# Substitutions in a minibinder against ribosomal protein bS6

Target, small ribosomal subunit protein bS6 from Acidobacteriota: MSRKYEVMYIVRPDLEEADLDKLVEGFEKNVTDGGGEVVSTEKMGRRRLAYTVRKFNDGIYVLMTIIAPGALVGEIERRLRVSEQVIKFITVRIDEEEKRLSKIKAIRDTKVKRSTSTESGEPAPAEAAPVEPAAV

Starting design, a 76-residue helical minibinder: SEEEMEEILRKYPDFALAALKIRYRRMRARGLLTEEDKAAIEAAIREAARLIREDPERTIAILRAIQRRMREAEGR

Predicted structure:
Amino acid sequence: MSRKYEVMYIVRPDLEEADLDKLVEGFEKNVTDGGGEVVSTEKMGRRRLAYTVRKFNDGIYVLMTIIAPGALVGEIERRLRVSEQVIKFITVRIDEEEKRLSKIKAIRDTKVKRSTSTESGEPAPAEAAPVEPAAV
Amino acid sequence: SEEEMEEILRKYPDFALAALKIRYRRMRARGLLTEEDKAAIEAAIREAARLIREDPERTIAILRAIQRRMREAEGR
């Protein structure tokens, strides 16, 4: 069963842009070759790490949003874990959170049209996929 | 889940900061935040980024406050 995930990975800051592009494209290809879909990839820029990893104090953050079955996500994580250029990564499942926020928005849009009432959106359980950061 | 986010806050505040910024974008895009919420969350994100290496405990406290404010906004 396919779910929507955000895979955030941090790349060594000393990687040249062309090599970064190749790395990113490689992970995207791994997703599509495995039968998944890449919804988007965003280079979030260079950011500081909370602590030094392998003598690096910052890294290049990349956010890859995918639709994939859990088995494919596991394989993508394995490839991230063995890549020398990837410092750390984390995967978060977001499909239920997106549904919940969209439901809240729809309820509030209806309330705005009628008048202000005290009935707020029900709290839906927020659920993230189990997280396995590969920072070791 | 909120338990998973709390673990990330303690262990990986850099990832937690980035994840909260992304969640903020989602809520903002859906019009779920007041102008007061937006100003407070954006200021808190900037302060957390400034302190992330210098004061980890204060950074974690700021991130918890951001998460709490977003949860409260969802419940409105």

The modelled site covered a sheet on the target (including E6, M8, M44, Y61, L63 and K88 to I90), a loop from L49 to T52, and a helix spanning E97 to R108. All structures and outcomes here came from computational prediction, and none was measured in an assay.

Each step altered the best design so far, called the reference, and was ranked against it. Substituted positions always belong to the binder.

## Step 1: E4K+D14L

E4, in helix 1, had no stable contact with the target. D14, in helix 2, lay against target L49 and A50, hydrogen-bonded to the A50 backbone and formed a salt bridge with K88. Computed against the starting design, the pair was negative for binding.

The variant could not be placed with confidence. Leucine cannot make aspartate's polar bonds, so D14L was the likelier cause, although neither substitution was tested alone.

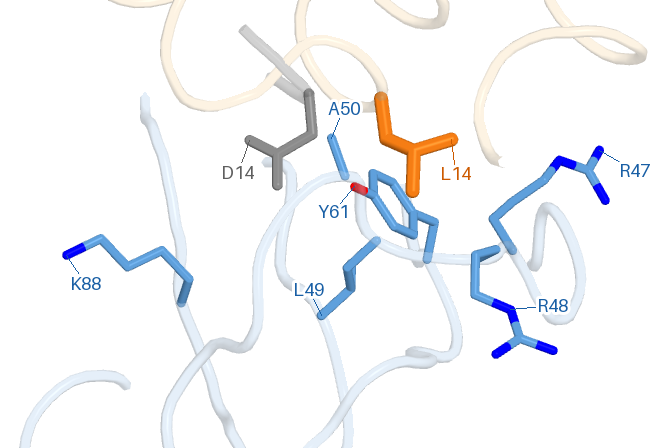
D14L near target L49, A50 and K88, with the old side chain in gray, the new one in orange and target residues in blue. Only one of the repeated predictions is pictured each time, with dashes for its possible hydrogen bonds; the text follows the consensus of the predictions, so the two can differ.

## Step 2: E74N

E74, in helix 4, formed a salt bridge with target R100 and rested on L101 and I104. Predicted binding under E74N was severely impaired.

No reliable pose emerged. Asparagine is shorter and neutral, so it probably gave up both the charge pairing and some reach toward the target helix.

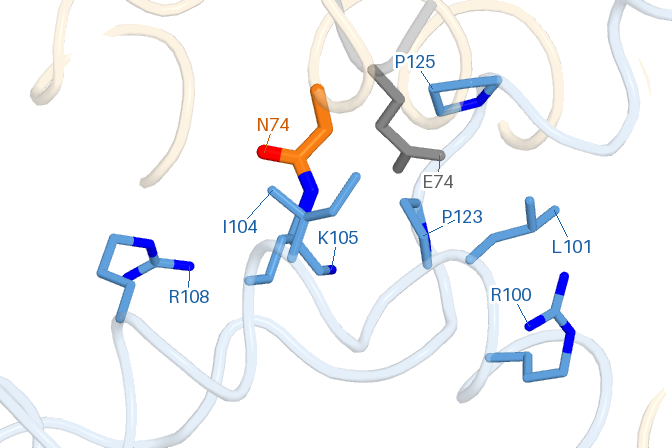
E74N beside target R100, L101, I104 and R108.

## Step 3: R26E

R26, in helix 2, made salt bridges with target E6, E97 and E98. Modelled in complex, the R26E variant was seemingly a much weaker binder.

Its position on the target was uncertain. A carboxylate facing this cluster of glutamates would be expected to turn attraction into repulsion.

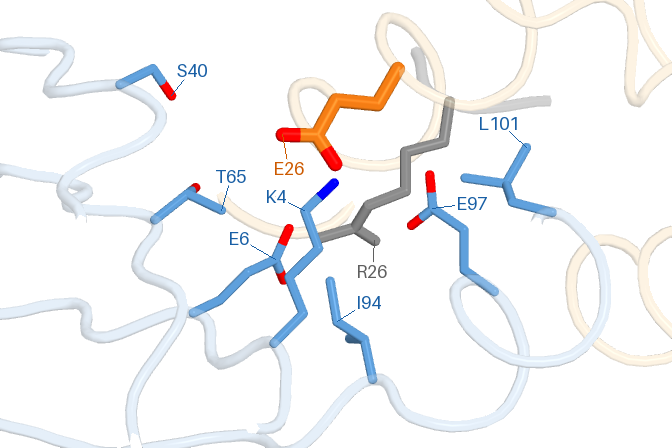
R26E among target E6, I94 and E97.

## Step 4: F15D+L51G

F15, in helix 2, sat on target M8, I10, K88, F89 and I90, while L51, in helix 3, had no consistent target partner. The computed effect of the pair was strongly negative for binding.

The prediction gave no dependable complex. Placing a charge on a largely nonpolar patch was a likely cause, though glycine could also have destabilized helix 3.

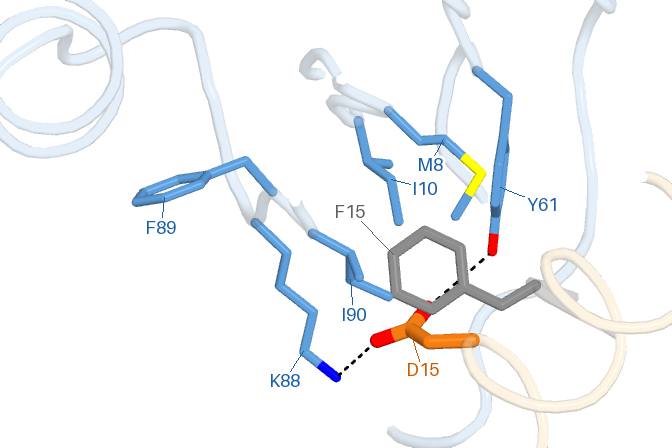
F15D over target M8, I10, K88, F89 and I90.

## Step 5: A18V

A18, in helix 2, touched target M8 and Y61. Binding under A18V was predicted to improve, and the variant became the reference.

V18 kept both partners and also reached target M44. Its extra methyl groups probably filled nonpolar space over the sheet that alanine had left open.

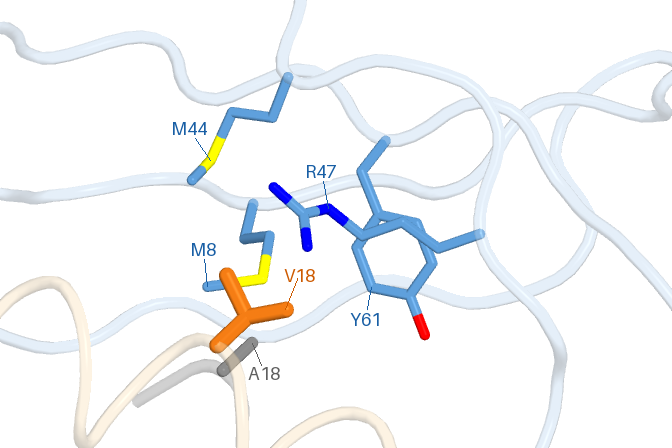
A18V with target M8, M44 and Y61.

## Step 6: R30Y

R30, late in helix 2, lay along target E98, L101 and K105, with hydrogen bonds to S102 and the E98 backbone. The modelled R30Y variant seemed no different as a binder and was not kept.

Y30 leaned on target L101, S102 and K105 without those hydrogen bonds. Either the bonds contributed little or the ring's packing made up for them.

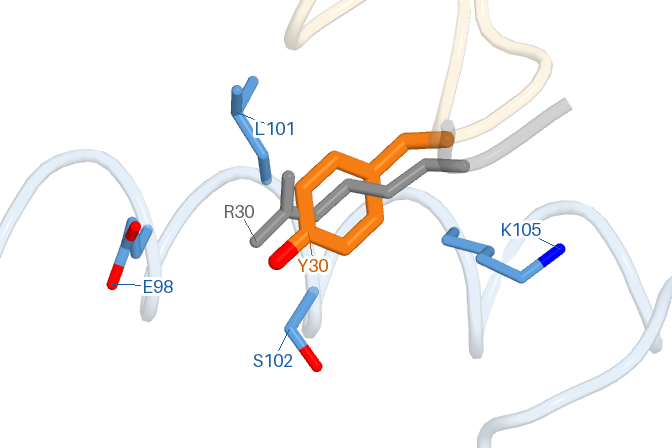
R30Y against target E98, L101, S102 and K105.

## Step 7: E54H

E54, in helix 3, formed a salt bridge with target R48. Computed against the reference, E54H was flat for binding, so glutamate stayed.

H54 made no lasting target contact. The bridge apparently added little, as is common when water competes for surface charges.

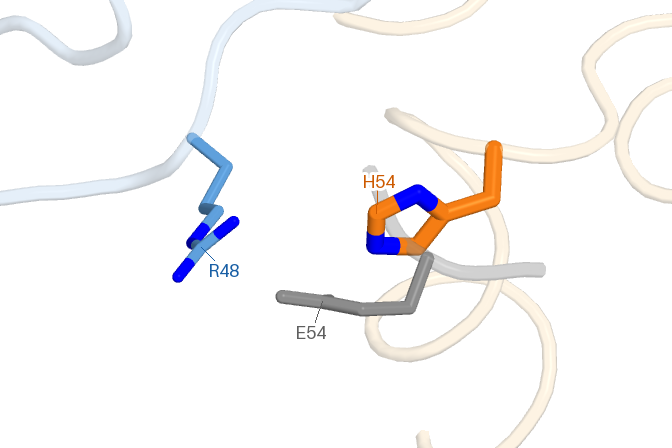
E54H near target R48.

## Step 8: R26E+R53G

R26 paired with target E6 and E97 and touched I94. R53, in helix 3, lay against target R48, L49, Y51 and N57, despite sharing R48's charge, and hydrogen-bonded to T52, N57 and the L49 backbone. Predicted binding under the pair was greatly impaired.

There was no trustworthy pose to inspect. R26E had already caused a large drop alone, so this step could not establish what R53 contributed.

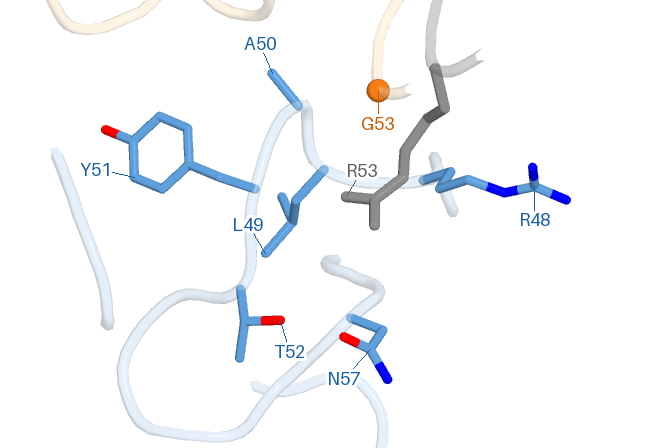
R53G beside target R48, L49, Y51, T52 and N57.

## Step 9: Y12F

Y12, in the loop before helix 2, only grazed target Y51 and K88. In the model, the Y12F variant appeared to bind about as well as the reference, which was retained.

F12 brushed target K88 alone. The tyrosine hydroxyl seemed to be doing little at this edge of the interface.

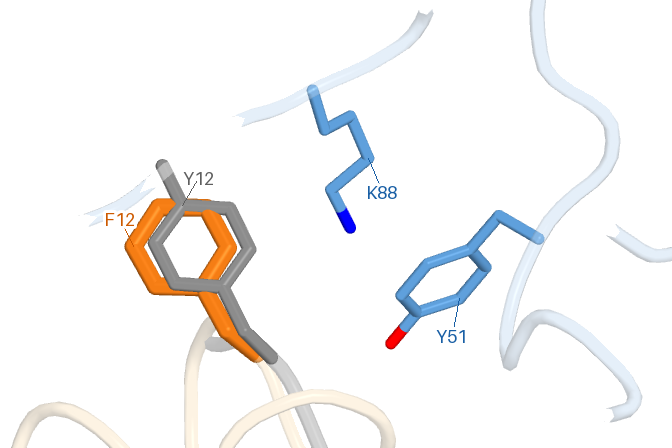
Y12F near target Y51 and K88.

## Step 10: F15D

F15 still covered target M8, I10, K88, F89 and I90. Computed against the reference, F15D alone was strongly negative for binding.

The binder again had no convincing placement. The aspartate was therefore damaging without L51G, probably because it removed hydrophobic packing and was costly to strip of water.

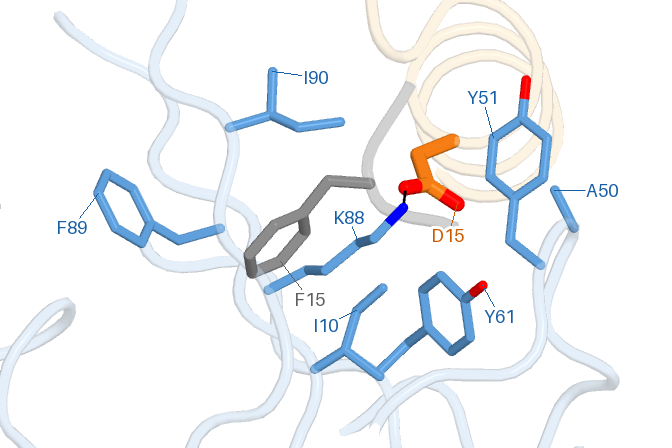
F15D facing target I10, Y61, K88, F89 and I90.

## Step 11: I22Q

I22, in helix 2, rested on target M44 and L63. Predicted binding under I22Q was greatly improved, and the reference now carried A18V+I22Q.

Q22 kept target L63 and met E6 in place of M44. Elsewhere, binder D14 traded packing against target L49 for Y61, and binder R50 gained a backbone hydrogen bond to target R48. A polar amide may suit the border between nonpolar sheet and acidic E6 better than a branched hydrocarbon. No hydrogen bond from Q22 was seen, however, and the contacts only partly explained so large a gain.

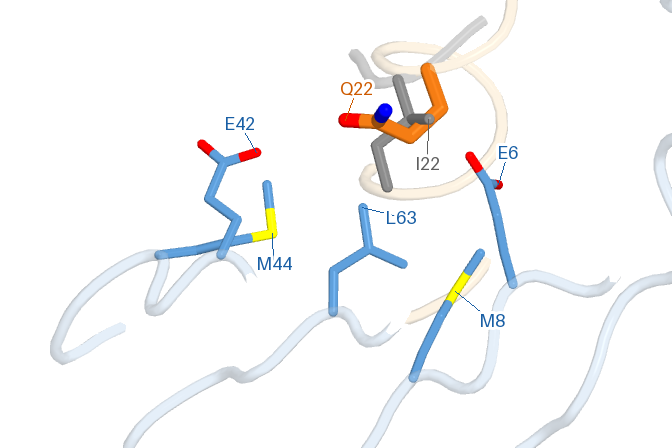
I22Q with target E6, M44 and L63.

## Step 12: L9I+Y12E

L9, in helix 1, had no regular target contact, and Y12 now lay against target I90. The modelled L9I+Y12E variant was seemingly a stronger binder, and both substitutions joined the reference.

I9 likewise had no regular partner. E12 touched and hydrogen-bonded to target Y51 and formed a salt bridge with K88. These bonds offered a plausible explanation, but the paired change could not assign the credit.

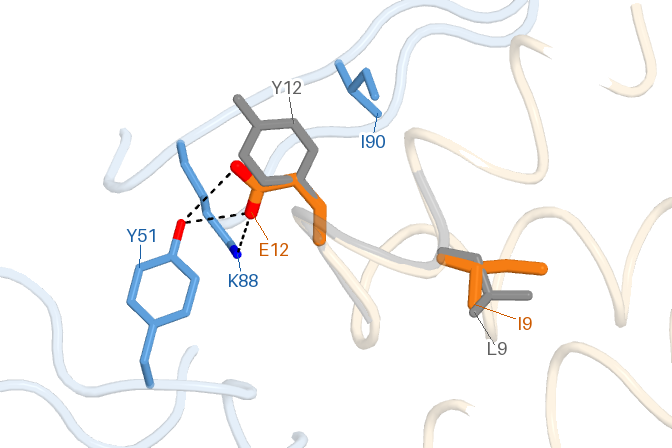
Y12E and L9I, with target Y51, K88 and I90.

## Step 13: E12Y

This substitution restored tyrosine in place of E12, the partner of target Y51 and K88, while leaving binder I9. The computed result was flat for binding, and E12 stayed.

Y12 returned to target I90, and binder E2 gained a salt bridge with target R100. Glutamate was thus not needed to hold the previous gain. L9I may have contributed, though its contacts did not explain how.

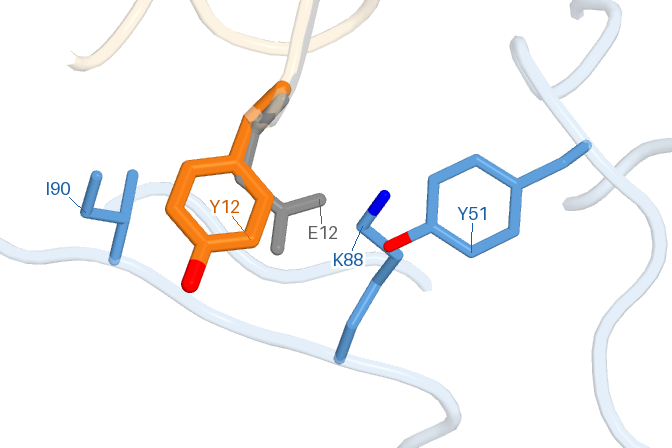
E12Y near target Y51, K88 and I90.

## Step 14: F15L+R28K

F15 occupied the patch formed by target M8, I10 and K88 to I90, whereas R28, also in helix 2, had no persistent target contact. Predicted binding under the pair was preserved, and the reference stood.

L15 kept the patch except for target M8, which binder A19 now touched. K28 found no stable partner. A smaller hydrophobic side chain appeared adequate at position 15.

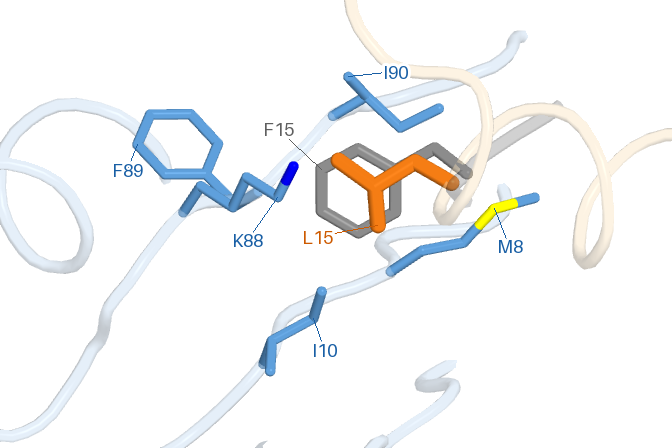
F15L over target M8, I10, K88, F89 and I90.

## Step 15: F15L

F15, on the same sheet patch, was changed to leucine with binder R28 left intact. Modelled in complex, this variant seemed no different as a binder, so F15 remained.

Again L15 lost target M8 and binder A19 picked it up. R28K had evidently not been masking a penalty. Set beside F15D, this suggested that nonpolar character mattered more than an aromatic ring.

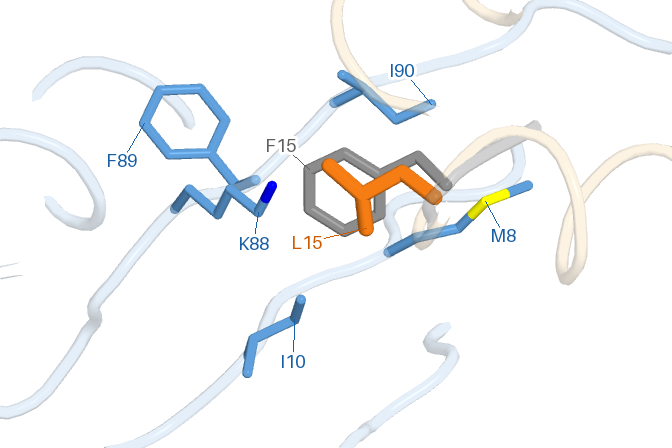
F15L alone, with target M8, I10, F89 and I90.

## Step 16: R30I

R30 contacted target L101 and K105 and hydrogen-bonded to S102. Computed against the reference, R30I was flat for binding and was not carried forward.

I30 kept the packing, lost the bond to target S102 and made a backbone hydrogen bond to K105. Arginine, tyrosine and isoleucine all touched target L101 and K105, which may be all this position required.

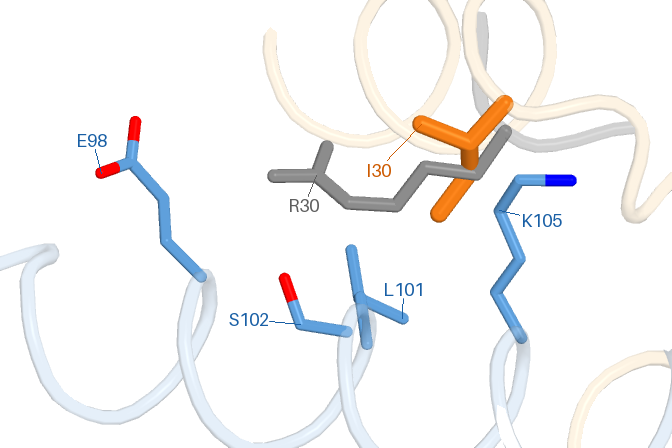
R30I against target L101, S102 and K105.

## Step 17: Q22I

Q22, lying against target E6 and L63, was returned to isoleucine. Predicted binding under Q22I was impaired, and glutamine stayed.

I22 went back to target M44 and L63. Binder D14 lost its contact with target Y61, and binder R26 its packing against target E98. The reversal agreed in direction with step 11 and hinted that glutamine helped seat other parts of helix 2.

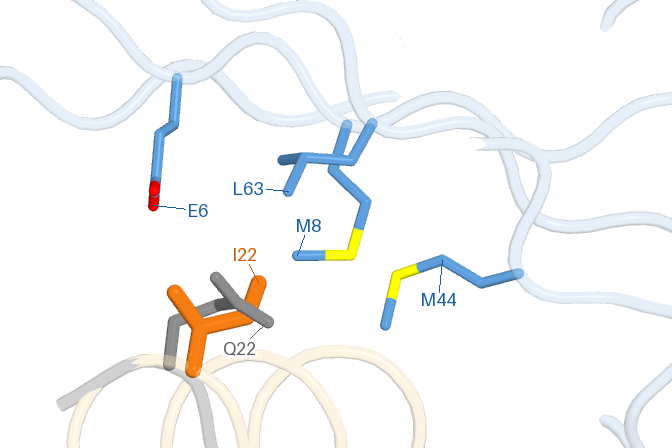
Q22I with target E6, M8, M44 and L63.

## Step 18: F15D+E74N

F15 covered its sheet patch. E74 paired with target R100, touched L101 and I104, and made a backbone hydrogen bond to R108. The modelled double variant was seemingly a far weaker binder and was set aside.

The pose shifted. D15 exchanged the nonpolar packing for a hydrogen bond to target Y61 and a salt bridge with K88, while binder D14 lost target Y61. N74 kept only target I104 and the backbone bond to R108. The new polar bonds apparently could not repay these losses, and each substitution had already been very harmful alone.

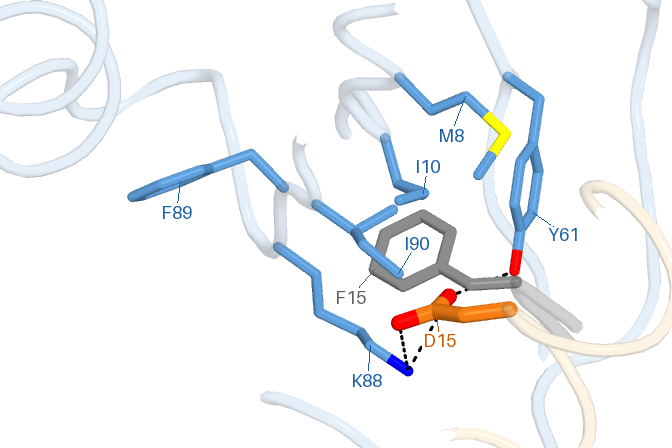
F15D among target M8, Y61, K88 and I90.

## The final design

The highest-ranked design carried L9I+Y12E+A18V+I22Q. It ranked far above the start, and its interface was predicted with confidence.

Final sequence: SEEEMEEIIRKEPDFALVALKQRYRRMRARGLLTEEDKAAIEAAIREAARLIREDPERTIAILRAIQRRMREAEGR

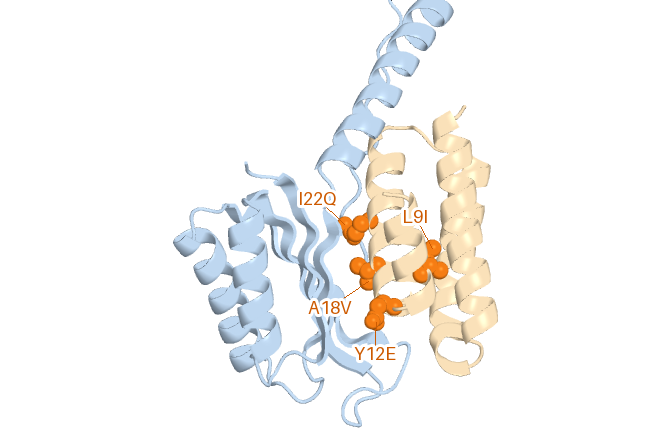
The whole final complex, with the target in pale blue, the binder in pale orange and the side chains that differ from the start as orange spheres.

## What the target wanted from a binder

The predictions favored a helix matched to the changing chemistry of the target sheet. Binder position 15 needed a hydrophobic side chain, phenylalanine or leucine, over target I10, F89 and I90. Valine outranked alanine at 18, beside target M8, M44 and Y61. At 22, near target E6, glutamine was preferred to isoleucine and gave the largest gain.

Around that core, the predictions favored complementary charges: arginine at 26 facing target E6 and E97, and glutamate at 74 facing target R100. Aspartate at 14 probably mattered too, though it was changed only in a pair, and the value of binder R53 remained unresolved. Positions 12, 30 and 54 tolerated the alternatives tried, even when a hydrogen bond or salt bridge disappeared.

The changes to avoid, by these predictions, were aspartate on the nonpolar patch under position 15, an acidic residue at 26, and a shorter, neutral side chain at 74.